Scientist: The target is a carboxypeptidase-like regulatory domain-containing protein from Bacteroidota.

Target sequence: MKNIILFIPLFLIGLTGFGQENDVATESAFTVEKENKVKILMPGTGTLKGTVYVLNEKNVIPLAFIDIKNGKQLQANKDGYFEVEVDTGNYEISITSAGYKDLIIKDFRIKWGKELTLKVSLANEKGLRKN

Starting antibody Fv, numbered sequentially along each chain: VH: DVQLQESGPSLVKPSQTLSLTCSVTGDSVTGDAWSWIRKFPGNRLEYMGFVRYNGTTNYNPSLKSRISITRDTSKNQYYLDLNSVTTEDTATYYCANSLFEYWGQGTLVTVSA VL: DIVLTQSPATLSVTPGNSVSLSCRASQSVDDTLHWYQQKSHESPRLLIKYATERMSGIPSRFSGSGSGTDFTLSINSVETEDFGMYFCQQLDLNPYTFGGGTKLEIK

In silico complex, binder last:
């Protein structure tokens, strides 16, 4: 069994609120696009990479903050892309940007010598968002 | 072929620092990490930590307040320092590479008054 | 910490017979489980990496299987040089814990 966790906040909340046939995704989420072995091994680490998008759109969110709790903190670049090498472990990861709902990923496993590529989608916050 | 050899004192008093050296010889030792593992009486193995080729470390959280693993790349040597030892630290200490493929012969360290 | 429980603790076997050694993890480690042999007065020797990948120079009578939480090391037609301790180790989550070992001894 692969330890790839497809963690969708709606899925966890959906255990209590799932059942709307015509629902459009309204919460920030992520998917694991692929898992590869790293080309250059740094022992005891794995690599996390991905791109941050506006939920339900092809537009990227530049400069989103990625906080890997007790690991590393970084920003995605102007193309919404991030890449970081982190010690193996279970992490809580927050991905945030002003005007968007936070994405909190719990128990995300970084595996030895593995590279995980995420697609992250952040939902607009209700209320005042600049155009 | 990679060969590893532990060296250091066989007897350490409680509250002192246990210091060991791992000497690495042979082909292609660059680009790896060098680990310390210990085996207690009763055949229990414990991962202690490693130092990577870039000097960064990974430690068993149970030892993090007492352990230091360092390197001297010019001598191809790696070091274990374990502070404030007690008799519970009596064990055979091994060095090994990052995937624990190559192991030294081990050295017994006894902690006693 | 991920606890690896090896069973049985001791396994007595007549040379020529086949045996299986169990390692069970307290949570999934995917396939990042390794098997070691340690004979008396020797250092550990890596036999199998990533649950199933036999190391170069290890006889084909050794094989590993399993994934997730349940893993098995099999030795077909045990030879006298196979007696000793066998340990599993996970490299999924720090601390990279070992199992308690199985002693393979002559019956």
């Amino acid at each position: 069994m692969k330890n790839i966790i497809l963690f969708i906040p709606l899925f966890l909340i959906g255990l209590t609120g799932f059942g709307q046939e015509n629902d459009v995704a309204t919460e920030s989420a992520f998917t694991v696009e692929k898992e590869n072995k790293v080309k250059i091994l740094m022992p005891g680490t794995g690599t996390l990479k991905g791109t941050v998008y506006v939920l339900n759109e092809k537009n990227v969110i530049p400069l989103a903050f990625i906080d890997i709790k007790n690991g590393k903190q970084l920003q995605a670049n102007k193309d919404g892309y991030f890449e970081v090498e982190v010690d193996t472990g279970n992490y809580e990861i927050s991905i945030t940007s002003a005007g968007y709902k936070d994405l909190i990923i719990k128990d995300f496993r970084i595996k030895w010598g593995k590279e995980l590529t995420l697609k992250v989608s952040l939902a607009n916050e209700k209320g005042l968002r600049k155009n | 072929d990679v060969q590893l050899q532990e060296s250091g004192p066989s007897l350490v008093k409680p509250s002192q620092t246990l210091s060991l050296t791992c000497s690495v010889t042979g082909d292609s030792v660059t680009g790896d990490a060098w680990s310390w593992i210990r085996k207690f009486p009763g055949n229990r193995l414990e991962y202690m930590g490693f130092v990577r080729y870039n000097g960064t470390t990974n430690y068993n959280p149970s030892l993090k307040s007492r352990i230091s693993i360092t390197r001297d790349t010019s001598k191809n040597q790696y070091y274990l320092d374990l502070n404030s030892v007690t008799t519970e630290d009596t064990a055979t200490y091994y060095c090994a590479n990052s995937l624990f493929e190559y192991w030294g012969q081990g050295t017994l360290v006894t902690v006693s008054a | 910490d991920i606890v690896l429980t090896q069973s049985p603790a001791t396994l007595s076997v007549t040379p020529g017979n086949s045996v299986s050694l169990s390692c069970r993890a307290s949570q999934s480690v995917d396939d990042t489980l390794h098997w070691y042999q340690q004979k008396s007065h020797e250092s550990p020797r890596l036999l199998i990496k990533y649950a199933t990948e036999r190391m170069s120079g290890i006889p084909s009578r050794f094989s590993g299987s399993g994934s997730g939480t349940d893993f098995t090391l099999s030795i077909n037609s045990v030879e006298t040089e196979d007696f000793g301790m066998y340990f599993c180790q996970q490299l999924d989550l720090n601390p990279y814990t070992f199992g308690g070992g199985t002693k393979l001894e002559i019956k």

All structures and outcomes here are computed predictions, and none has been tested experimentally.

Is VH Asn58Leu an upgrade over the starting design for binding?

Colleague: No, it's predicted to be a sideways move. In CDR-H2, Asn58 only grazes the target's Asp87, and leucine just brushes Asp87 and Thr88. VL Gln27 also gains a hydrogen bond to the target's Arg109, with no net benefit. Position 58 seems too peripheral for this swap from polar to hydrophobic to matter. The starting design remains the parent.

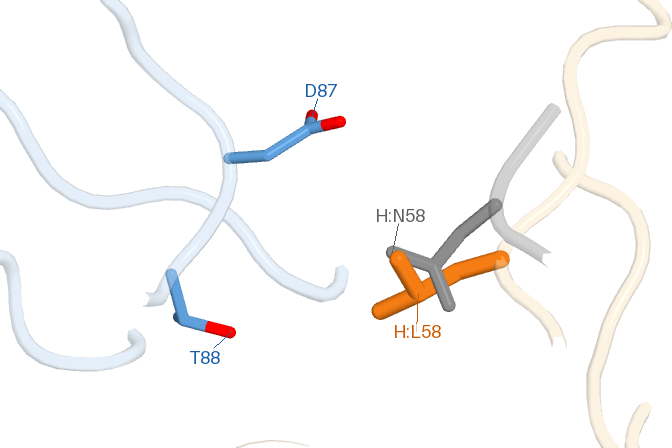
VH Asn58Leu beside the target's Asp87 and Thr88, with the old side chain in gray, the new one in orange and target residues in blue. Here and below, any dashes link polar atoms that lie close in one sampled model; the description keeps to bonds found in a majority of the models.

Scientist: Does the VL Tyr96Pro candidate bind the target more tightly than the parent does?

Colleague: No, less tightly, by prediction. Tyr96 in CDR-L3 hydrogen-bonds to the target's Thr88 and rests against its Trp112. The candidate has no reliable pose, but proline lacks both the hydroxyl and the aromatic ring, so it probably can't replace either interaction.

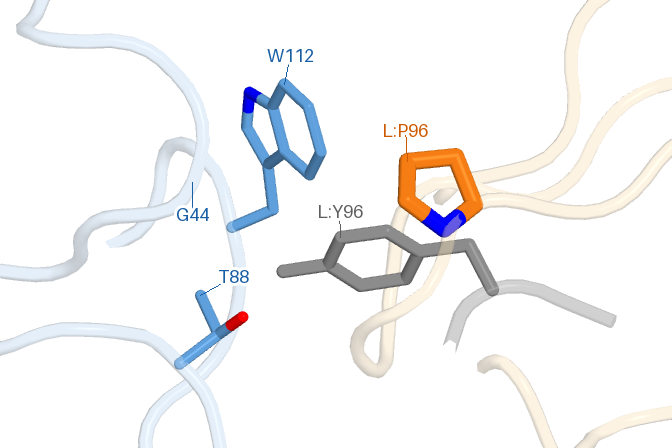
VL Tyr96Pro with the target's Gly44, Thr88 and Trp112.

Scientist: Is VH Phe50Lys/VL Asp92Glu favourable or unfavourable for binding?

Colleague: Unfavourable, as modelled. VH Phe50 lies against the target's Pro43, Gly44 and Trp112, while VL Asp92 forms a salt bridge with its Arg109. Lysine would bring a charge into a largely nonpolar patch, and glutamate keeps the acid but lengthens its reach. The new contacts are uncertain, and neither mutation can be blamed alone.

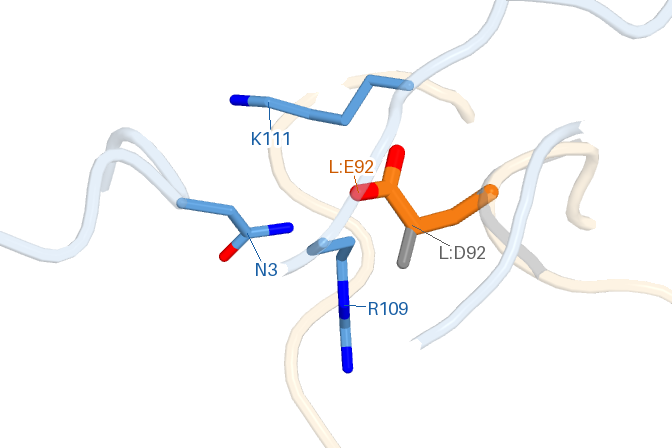
VL Asp92Glu, laid onto the parent's pose, with the target's Asn3, Arg109 and Lys111.

Scientist: Does VL Ser28Gln confer improved recognition of the target?

Colleague: No, predicted recognition is essentially unaffected. Ser28 in CDR-L1 hydrogen-bonds to the target's Arg109 through its backbone, and glutamine does the same, which may explain why the side chain matters little. Neighbouring VL Gln27 picks up a hydrogen bond to Arg109 too, but the parent stays as it is.

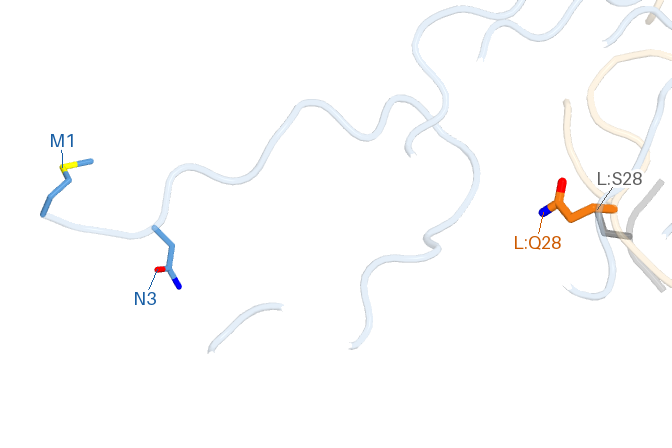
VL Ser28Gln with the target's Met1 and Asn3.

Scientist: Is VL Asn94Gln an improvement over the parent for binding?

Colleague: No, it's predicted to be a step backward. Asn94 in CDR-L3 makes only glancing contact with the target's Thr88, and the glutamine candidate can't be placed with confidence. The contacts don't explain the loss, though the loop may accommodate a longer side chain poorly.

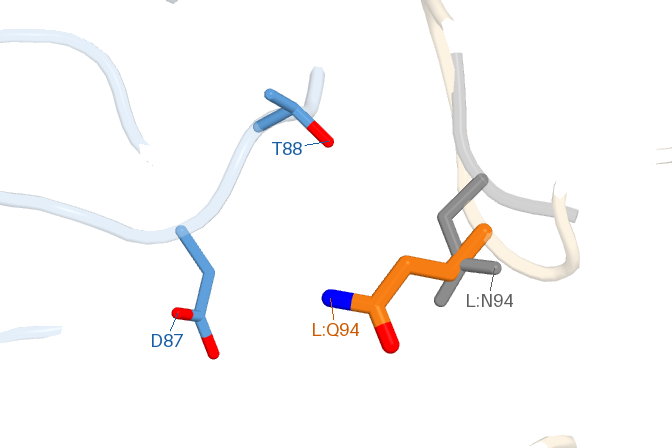
VL Asn94Gln near the target's Asp87 and Thr88.

Scientist: If VL Gln27Asp/Leu91Arg were the only difference from the parent, would binding remain the same?

Colleague: No, it's expected to increase, and this candidate becomes the parent. In CDR-L1, Gln27 scarcely reaches the target's Arg109, whereas aspartate forms a salt bridge with it. In CDR-L3, arginine takes over Leu91's contact with the target's Trp112, a pairing that makes sense because its long chain and flat, charged tip can both lie against an aromatic ring. VL Ser28 loses its backbone bond to Arg109. Either mutation, or both, could account for the gain.

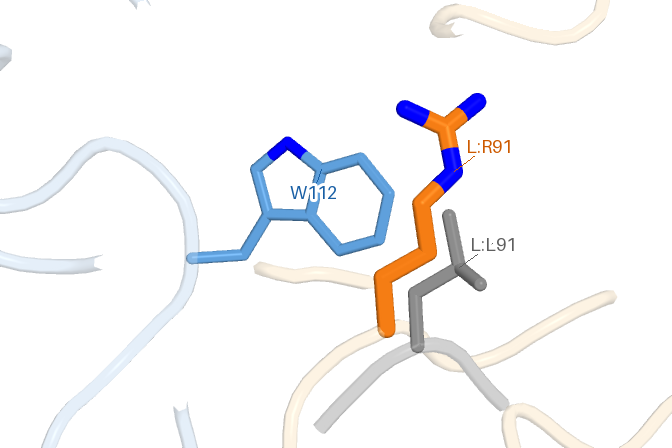
VL Leu91Arg with the target's Trp112.

Scientist: Is VL Asp30Glu/Tyr50Leu an upgrade for binding?

Colleague: No, the prediction is a downgrade. In the new parent, Asp30 in CDR-L1 makes a salt bridge with the target's Lys111 but also sits near its like-charged Glu35. Tyr50 in CDR-L2 lies against the target's Lys37 and Lys114. No dependable pose emerges for the candidate. A longer acid might upset the balance between attraction and repulsion, and leucine offers the lysines no ring, but these effects can't be separated.

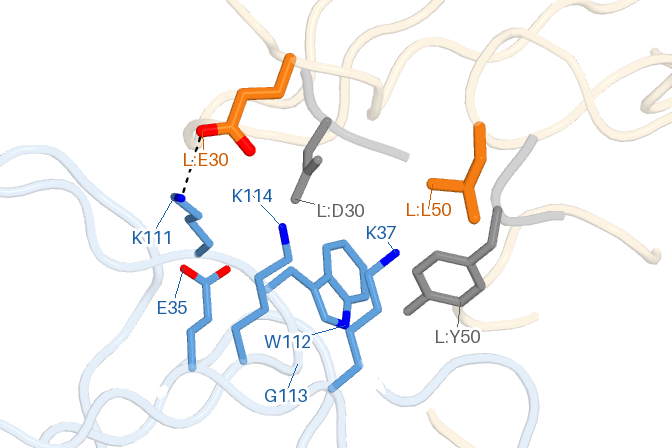
VL Asp30Glu/Tyr50Leu with the target's Glu35, Lys37, Lys111 and Lys114.

Scientist: Does VL Asp30Tyr/Arg91Val bind more tightly than the parent?

Colleague: No, far less tightly in the prediction, and its placement is unresolved. Tyrosine removes the charge that pairs VL position 30 with the target's Lys111, while valine has much less reach than arginine toward its Trp112. Any relief from repulsion by the target's Glu35 appears to be outweighed, though I can't say which mutation costs more.

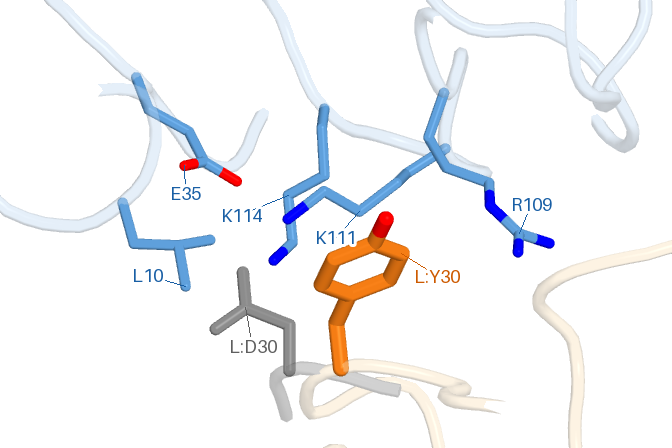
VL Asp30Tyr with the target's Glu35, Arg109, Lys111 and Lys114.

Scientist: Would you call VL Arg91Ile/Tyr96Ile favourable or unfavourable?

Colleague: Strongly unfavourable, as computed. Both parent residues contact the target's Trp112, and Tyr96 also hydrogen-bonds to its Thr88. Isoleucine is hydrophobic, but it has no flat face or hydrogen-bonding side chain. With no trustworthy pose, I can only infer that changing both residues leaves the tryptophan poorly supported.

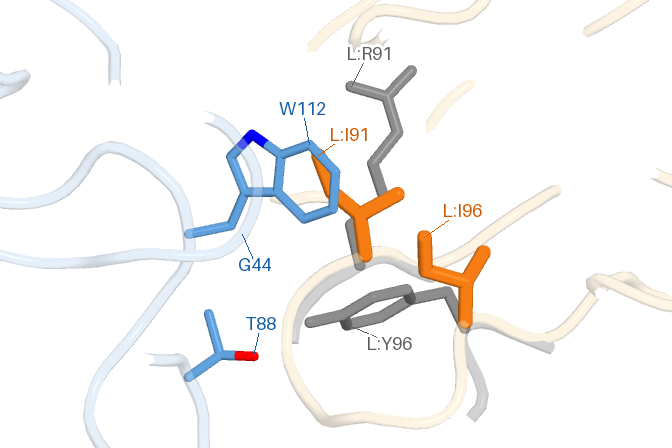
VL Arg91Ile/Tyr96Ile, laid onto the parent's pose, with the target's Gly44, Thr88 and Trp112.

Scientist: Does VL Tyr50Val improve recognition?

Colleague: No, predicted recognition worsens. This time Tyr50 changes alone, so the loss belongs to that position. Where the candidate sits is unclear, but a small branched side chain probably can't match the broad surface that tyrosine offers the target's Lys37 and Lys114. That also fits the earlier candidate carrying leucine here.

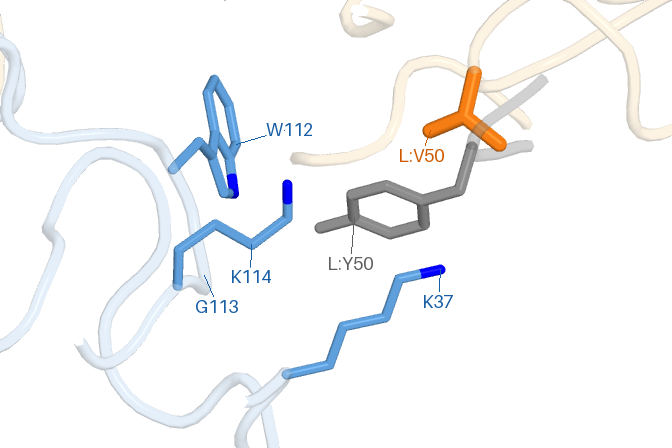
VL Tyr50Val with the target's Lys37, Trp112 and Lys114.

Scientist: Is VL Asp92Val an improvement over the parent?

Colleague: Yes, a predicted improvement, and it becomes the parent. Asp92's salt bridge to the target's Arg109 goes. Valine instead nestles against the target's Lys111 and makes a backbone-to-backbone hydrogen bond with its Trp112. VL Ser28 regains its backbone bond to Arg109, and VL Asn94 gains one to the target's Thr88.

There are other losses: VL Asp27 and Asp31 give up salt bridges to the target's Arg109 and Lys114, respectively, and VH Leu99 leaves its Leu41. My inference is that valine lets CDR-L3 settle into a fit worth more than those exposed charge pairs.

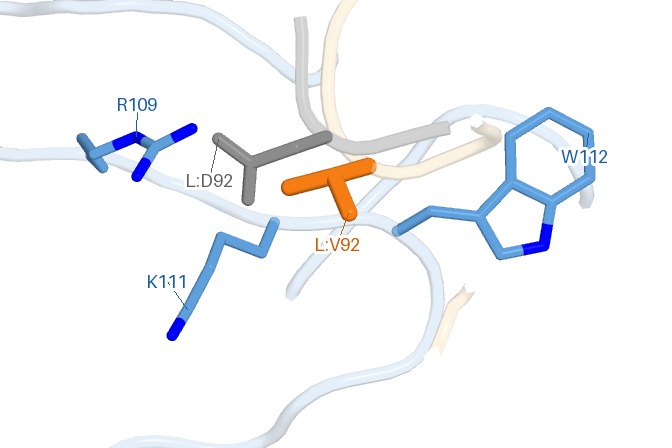
VL Asp92Val with the target's Arg109, Lys111 and Trp112.

Scientist: With VL Asp27Glu/Asn94Glu as the only difference, would binding stay the same?

Colleague: No, it's expected to fall sharply. Asp27 now barely reaches the target's Arg109, and the longer glutamate restores the salt bridge. VL Asp31 regains its bridge to the target's Lys114, while VL Asp30 and Tyr50 gain contact with its Lys111 and Lys37, respectively. But Glu94 keeps no stable contact where Asn94 bonded to the target's Thr88. VL Val92 also loses its backbone bond to Trp112, and VH Tyr53 comes off the target's Pro43.

Since glutamine at VL position 94 also fared worse, I suspect that position, though this pair doesn't isolate it. Once more, the candidate with the extra salt bridges does less well.

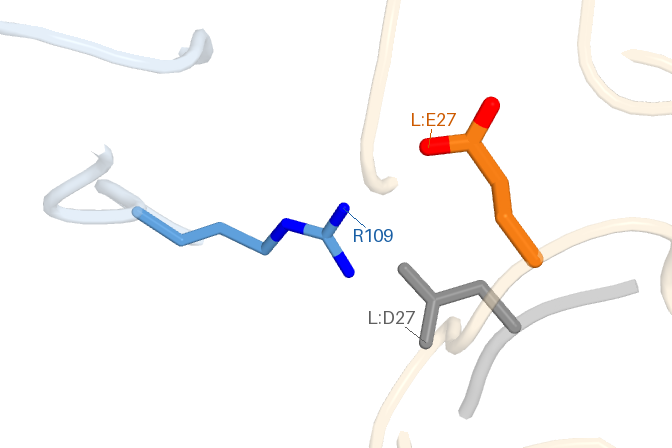
VL Asp27Glu with the target's Arg109.

Scientist: Is VL Thr32Asn an upgrade over the parent?

Colleague: Yes, a large predicted upgrade, and it is carried forward. In CDR-L1, Thr32 only skims the target's Lys114, and asparagine only skims its Trp112. Such light contacts don't explain the size of the gain. Asparagine might influence the shape of the loop, but that is conjecture.

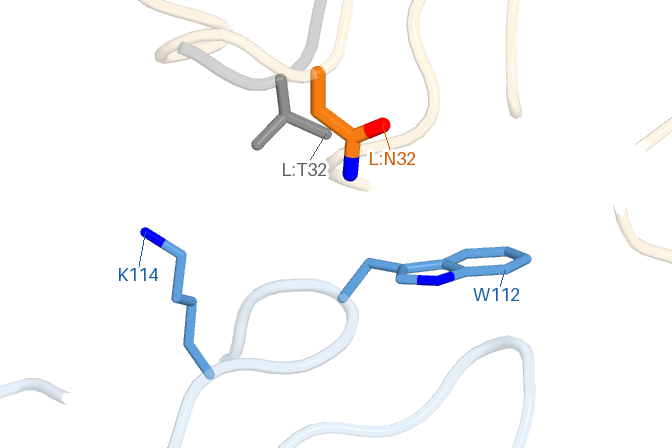
VL Thr32Asn with the target's Trp112 and Lys114.

Scientist: Does VL Tyr96Met bind more tightly than this parent?

Colleague: No, it's predicted to bind far less tightly. Methionine still lies against the target's Trp112, and VH Phe50 gains contact with its Gly44, but the hydrogen bond to its Thr88 disappears. Together with the proline and isoleucine candidates, this suggests that hydrophobic contact isn't enough here. Tyrosine's hydroxyl, its ring or both seem to matter.

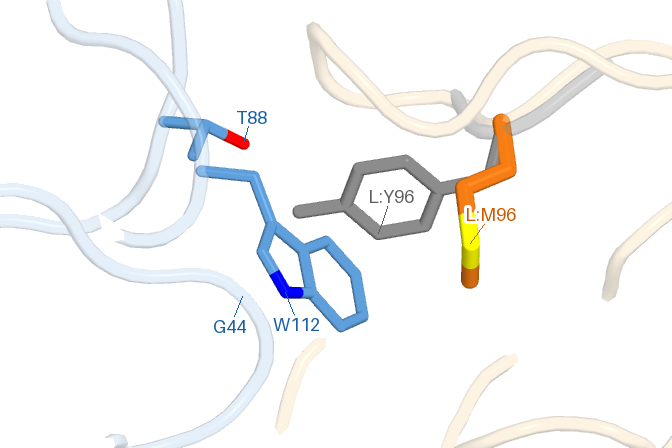
VL Tyr96Met with the target's Gly44, Thr88 and Trp112.

Scientist: Which design comes out best overall?

Colleague: The one carrying VL Gln27Asp/Thr32Asn/Leu91Arg/Asp92Val, with VH unchanged. It is predicted to bind far better than the starting design, with moderate confidence in the modelled interface.

Its sequence: VH: DVQLQESGPSLVKPSQTLSLTCSVTGDSVTGDAWSWIRKFPGNRLEYMGFVRYNGTTNYNPSLKSRISITRDTSKNQYYLDLNSVTTEDTATYYCANSLFEYWGQGTLVTVSA VL: DIVLTQSPATLSVTPGNSVSLSCRASDSVDDNLHWYQQKSHESPRLLIKYATERMSGIPSRFSGSGSGTDFTLSINSVETEDFGMYFCQQRVLNPYTFGGGTKLEIK

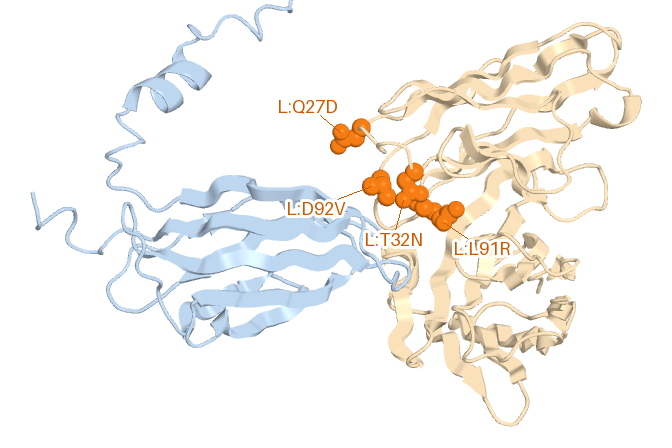
The whole final complex, with the target in pale blue, the binder in pale orange and side chains that differ from the start as orange spheres.

Scientist: What does this target want from a binder?

Colleague: The predictions favour surrounding the target's Trp112 with broad side chains, here VH Phe50, VL Arg91 and VL Tyr96, with the tyrosine also bonding to its Thr88. The target's Met42 and Pro43 are covered by small and aromatic residues: VH Ala33, Ser98, Phe50 and Tyr53. VH Arg52 adds a hydrogen bond to the Pro43 backbone and a salt bridge to the target's Asp87.

Along the target's Arg109 to Trp112, they favour hydrophobic contact from VL Val92 and Leu93, backbone hydrogen bonds from VL Ser28 and Val92, and a short acid at VL position 30 facing Lys111. They also favour asparagine at VL position 94, whose backbone bonds to Thr88, and at VL position 32, for reasons that remain unclear.

They argue against replacing VL Tyr50 or Tyr96 with aliphatic residues or lengthening VL Asn94. More tentatively, since these changes came in pairs, they disfavour a charge at VH position 50 and short branched residues at VL position 91. Above all, avoid adding salt bridges at the expense of the close fit of CDR-L3 against the target's Thr88 and Trp112.